Biochemist: What surface does the binder cover on this FxLYD domain-containing protein from Niallia?

The target sequence is MWNSVTNDTSVATVATNTPKTSKGTLVLEDTNCKSDGEYTYMTGFVKNIDDYSHSFIELKGVLKDSQGNVLNTETTYAVGSEQLQPNERKDYEIMMQTVEGSSDCSYSISNFD

The starting design, a 93-residue minibinder, is MLRIKIVKEVEFEIKADKELFEKDRKEFEEEGEIVRTVLVENEETGKKGALLVRYDPKNKLFSARFYFYGEEFRKLQREIKKEAIKLVKEELQ

Folding the sequences together gives this model.
Amino acid sequence: MWNSVTNDTSVATVATNTPKTSKGTLVLEDTNCKSDGEYTYMTGFVKNIDDYSHSFIELKGVLKDSQGNVLNTETTYAVGSEQLQPNERKDYEIMMQTVEGSSDCSYSISNFD
Amino acid sequence: MLRIKIVKEVEFEIKADKELFEKDRKEFEEEGEIVRTVLVENEETGKKGALLVRYDPKNKLFSARFYFYGEEFRKLQREIKKEAIKLVKEELQ
């Protein structure tokens, strides 16, 4: 009997013909996390340190409690179809509903072309 | 002057932006979220932007995501997202 795990959604995210080195292409600068009581705002800049332009740059923010449990997540696009040129940077803002008990923010670049 | 309203569909100038918008909307709905499309328009310039407003009924959380990131709307995105969420909250009540 075949007992393999069929998590096909994770396989679909791996399909690339010419994998880019993700390290050293895009970096986050001046990151900040602040709440107004109702919404949490995660802000900063994404900078293109690669020699190629990039598009569809997606940022992911994660709101956690003191134990590291994920309380909320949200994404935003710093750049859509327009190109972020080498050495340019673009500000981004992730807005998510504040969750009681939150104490920590983390950020990542979750996708780009 | 900005006009913000819930709409059924949004026109995009760039096909890839439309494809991303539609893909995300479908994925959020398939995950069980209630999703609404919101249009923002600058009546003076005619420029338009699109958002998806999402409500997760399991956790009772609203969020909004911008899909046109023009400089014009970027400076006001907090206000635009808050108003968009407010409109959707009112519709869902």

Structural biologist: It covers a stretch of beta strands and adjoining loops, with exposed aromatic and acidic side chains. The binder meets it mainly through helix 1, strand 4 and helix 2. All structures and outcomes here come from computer modelling, and none is confirmed by experiment.

Biochemist: What does A64R do, in the binder's strand 4?

Structural biologist: It ranks far lower. Alanine only grazes target E74 and M95, whereas arginine forms a salt bridge with E74 and hydrogen bonds to both backbones. But neighboring binder S63 loses its hydrogen bond to E74, and binder D17 loses its bond to the backbone of target S81. The bulk may unsettle the surrounding fit.

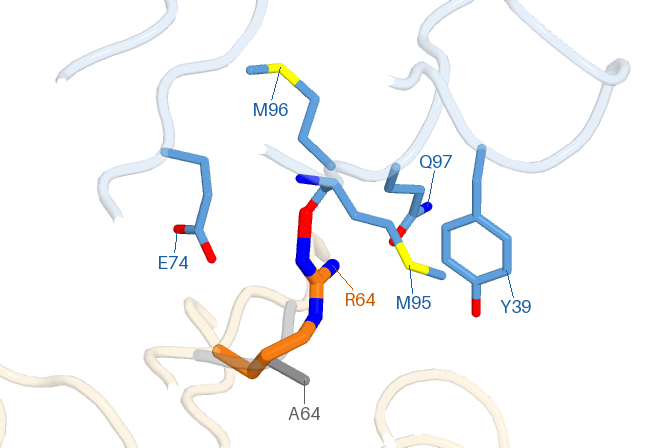
A64R near target E74 and M95, with the old side chain gray, the new one orange and target residues blue. Here and below, any dashes link polar atoms that lie close in one sampled model; the text counts only contacts that most of the models share.

Biochemist: And R78Y, in helix 2?

Structural biologist: The calculation strongly disfavors it. Arginine lies against target Y41 and E93, forming a salt bridge with the latter. Tyrosine touches both but cannot pair charges, and a new hydrogen bond from binder Q77 to E93 apparently fails to compensate.

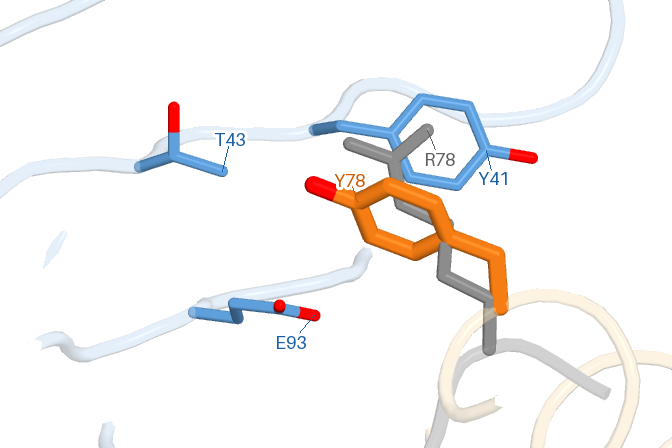
R78Y with target Y41, T43 and E93.

Biochemist: How does F62S fare, in strand 4?

Structural biologist: Predicted binding is essentially unchanged. This position hydrogen bonds to target Q97 through its backbone, which serine does too, so the ring seems dispensable here. The starting design remains the working design.

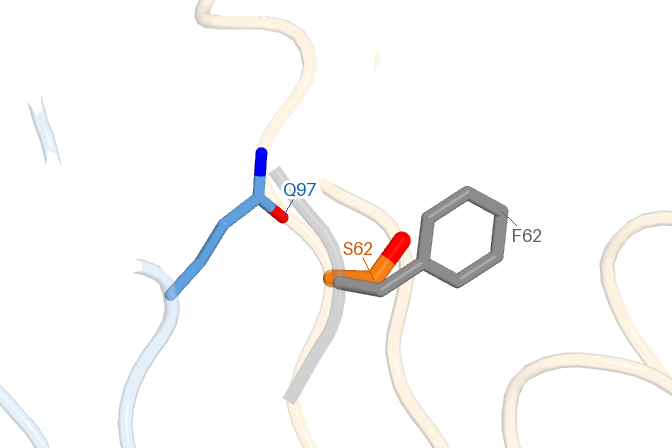
F62S beside target Q97.

Biochemist: What about R78V?

Structural biologist: It ranks lower, though the drop is smaller than with tyrosine. Valine also keeps contact with target Y41 and E93 while losing the salt bridge. Together, these mutations suggest that the positive charge matters.

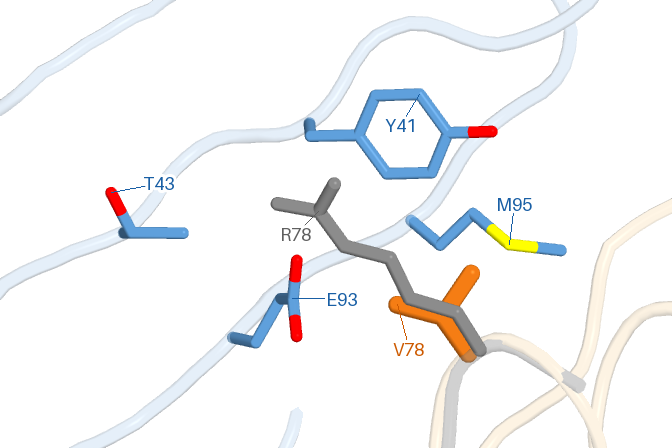
R78V with target Y41, E93 and M95.

Biochemist: And K82A, a turn further along that helix?

Structural biologist: It is less likely to bind, by the model. Lysine forms a salt bridge with target D36, rests against Y39 and hydrogen bonds to Y41. Alanine merely brushes Y39 and M95, probably lacking both the reach and the charge this patch suits.

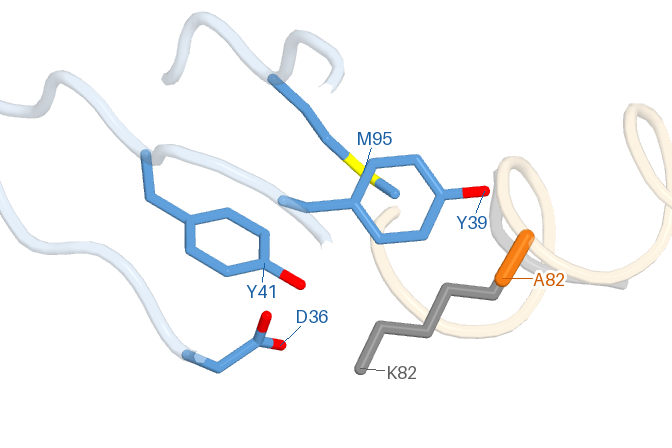
K82A among target D36, Y39, Y41 and M95.

Biochemist: What happens with F66I, in strand 4?

Structural biologist: It ranks about level with the working design. Neither side chain makes lasting contact with the target, so there is little at the interface to lose.

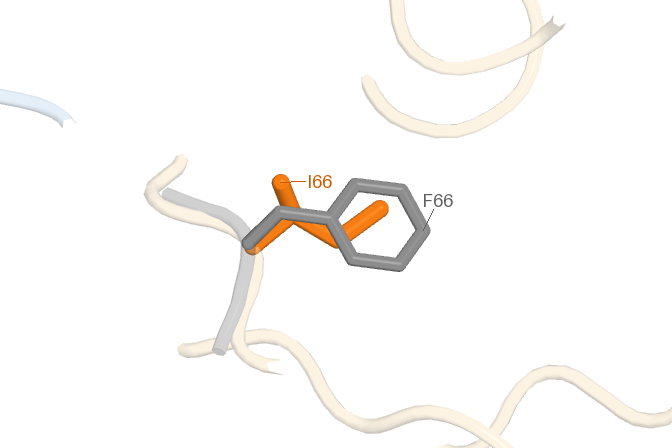
F66I, with no target residue close enough to draw.

Biochemist: And I14F, in the loop before helix 1?

Structural biologist: The calculation has no real preference. Isoleucine sits against target S81, while phenylalanine only skims it, suggesting that this contact contributes little.

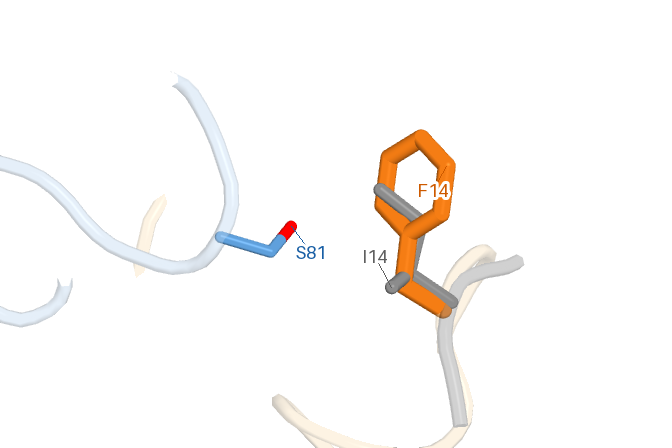
I14F beside target S81.

Biochemist: What does D17E do, in helix 1?

Structural biologist: Predicted binding is improved, and this becomes the working design. Aspartate hydrogen bonds to the side chain and backbone of target S81. Glutamate keeps those bonds, and its extra methylene lets it nestle against S81 and F56. That added packing may outweigh the like charge of nearby target E82.

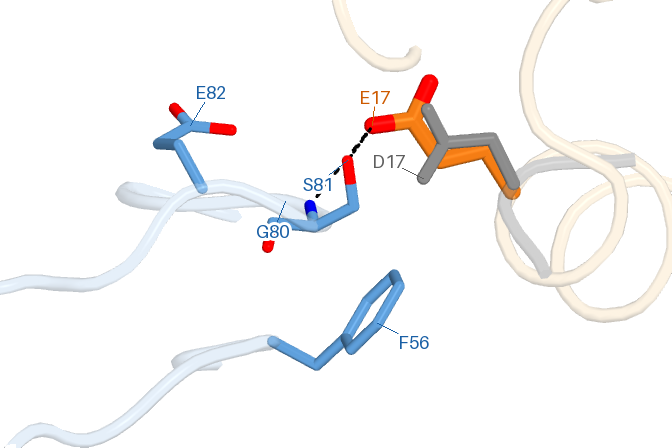
D17E with target F56, S81 and E82.

Biochemist: With E17 in place, how does L61K fare, in strand 4?

Structural biologist: Its rank hardly moves. Leucine touches target N72, Q97 and V99. Lysine keeps the Q97 contact and trades the others for a hydrogen bond to the backbone of target L71, apparently an even exchange. Leucine stays.

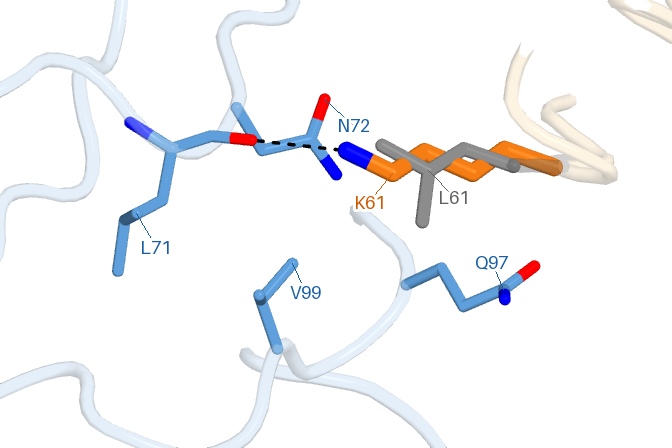
L61K with target L71, N72, Q97 and V99.

Biochemist: And A16G, in helix 1?

Structural biologist: Predicted binding stays about the same. Alanine's methyl group meets target F56, and glycine leaves only a faint contact. Binder E17 and L20 also cover that ring, which may explain the tolerance.

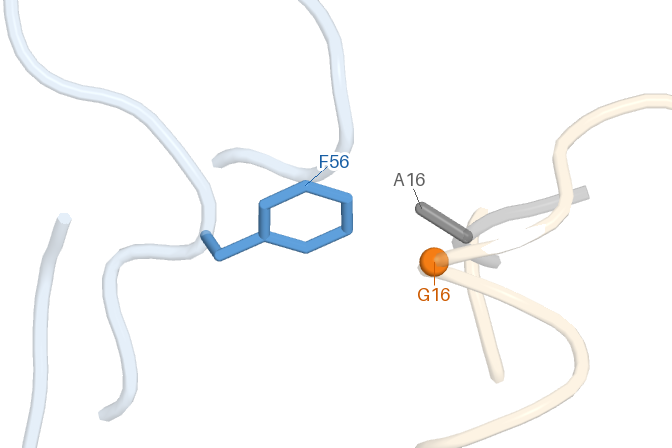
A16G beside target F56.

Biochemist: What about F68V, in the loop after strand 4?

Structural biologist: It is about as likely to bind, by the model. Phenylalanine lies against target F56, Y77 and G80, and valine holds none of these contacts. Binder Y69 gains a hydrogen bond to the backbone of target Y77, which might compensate, but the contacts don't fully explain the result.

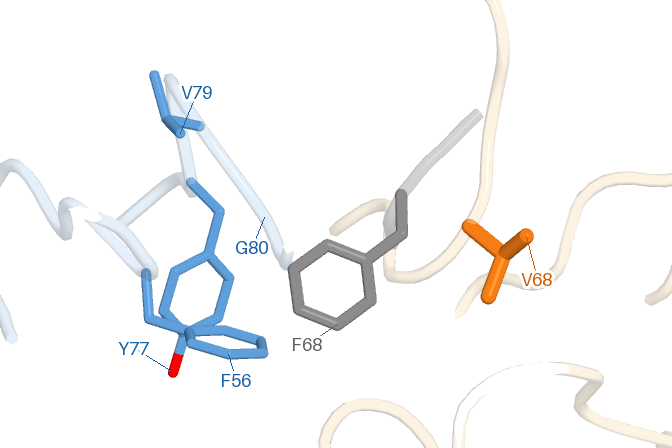
F68V with target F56, Y77 and G80.

Biochemist: How does R65K turn out, in strand 4?

Structural biologist: It ranks far higher and joins D17E in the working design. Arginine, which pairs with target E74 in the starting design, by now forms a salt bridge with target E58, and both touches and hydrogen bonds to T75. Lysine preserves these interactions and also lies against Y77. Elsewhere, binder K82 gains contact with target M95, while binder E17 loses contact with S81 and is no longer close to E82. The slimmer lysine may seat better, though these shifts don't clearly account for so large a gain.

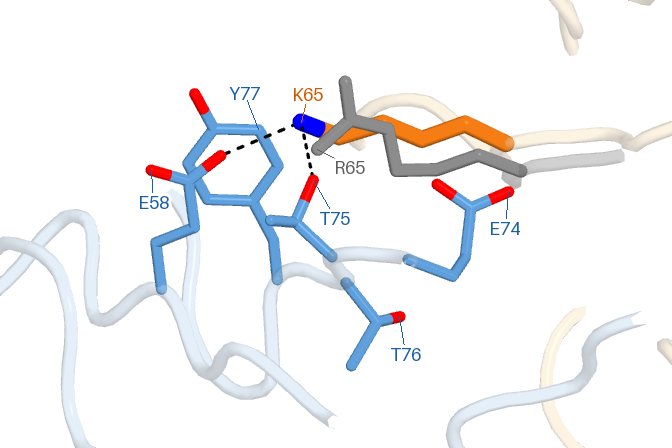
R65K with target E58, T75 and Y77.

Biochemist: What about A64Q, next door?

Structural biologist: Predicted binding is sharply reduced. Alanine scarcely reaches target E74. Glutamine adds a hydrogen bond to the backbone of target M95, but binder R74 loses its salt bridge and hydrogen bond with target D91. As with arginine here, a local gain comes with losses elsewhere, which suggests there is room for only a small residue.

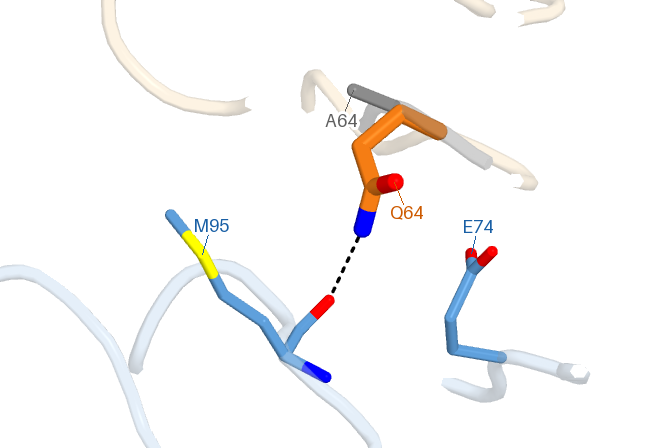
A64Q near target E74 and M95.

Biochemist: And R74K, in the binder's helix 2?

Structural biologist: The calculation treats the two about equally. Lysine retains the salt bridge with target D91 and the hydrogen bond to its backbone, adds some packing there, and likewise sits near the positive target K90. Either cation seems to serve, and arginine stays.

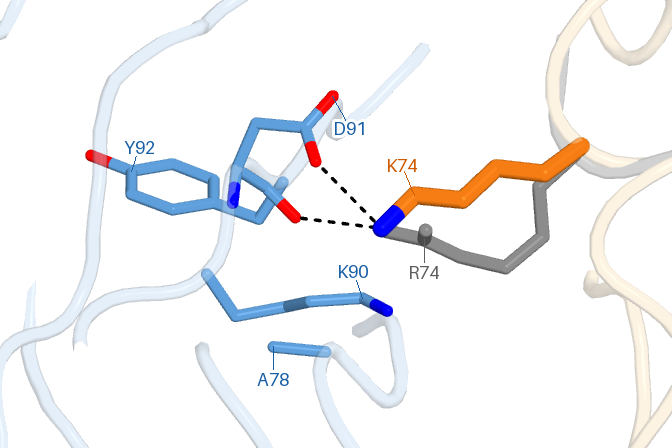
R74K with target K90 and D91.

Biochemist: What does K23R do, in helix 1?

Structural biologist: It makes no appreciable difference to the rank. Lysine has no persistent target contact, and arginine only brushes target E58, Y77 and N111, probably too lightly to matter.

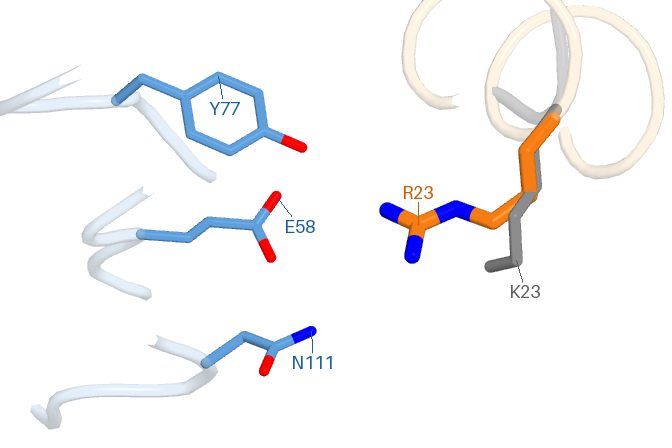
K23R near target E58, Y77 and N111.

Biochemist: And K8D, in an early binder loop?

Structural biologist: Predicted binding is effectively unchanged. The charge reverses, but neither residue engages the target steadily, so the mutation appears to lie outside the interface.

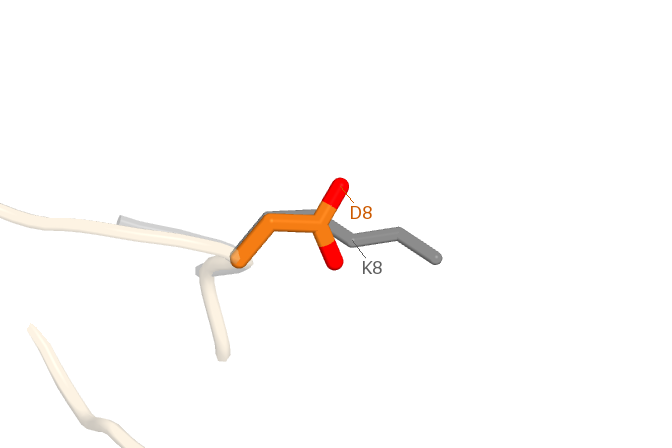
K8D, with no target residue near enough to show.

Biochemist: Which design comes out best overall?

Structural biologist: The one carrying D17E/R65K. It ranks far higher than the start, and its interface is predicted with confidence.

Its sequence is MLRIKIVKEVEFEIKAEKELFEKDRKEFEEEGEIVRTVLVENEETGKKGALLVRYDPKNKLFSAKFYFYGEEFRKLQREIKKEAIKLVKEELQ

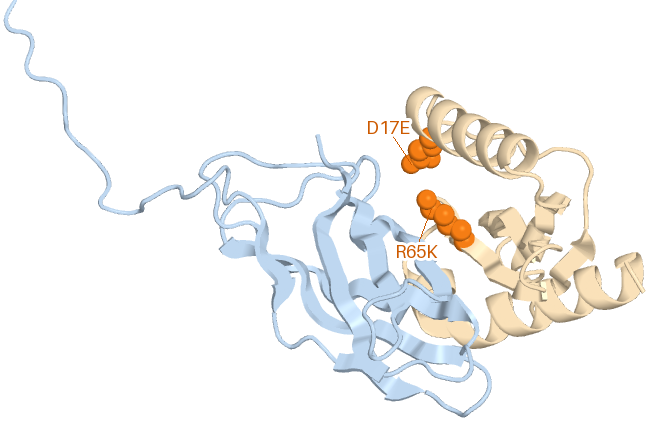
The final complex, with the target pale blue, the binder pale orange and the D17E and R65K side chains as orange spheres.

Biochemist: So what does this target want from a binder?

Structural biologist: The predictions favor positive side chains reaching its acidic residues, with their hydrocarbon stems lying along nearby tyrosines. Binder K65 pairs with target E58 beside Y77, binder R78 with E93 beside Y41, and binder K82 with D36 beside Y39. Lysine is strongly preferred over arginine at binder position 65, while either suits position 74, opposite target D91. At binder position 17, glutamate is favored over aspartate and ends up against target F56.

The calculation disfavors the uncharged replacements tried at binder positions 78 and 82. It also favors keeping position 64 small, even when a longer side chain offers new bonds. Binder positions 8, 14, 16, 23, 61, 62, 66 and 68 each tolerate the mutation tried, so the predictions put the priority on well-placed charges and on avoiding bulk at position 64.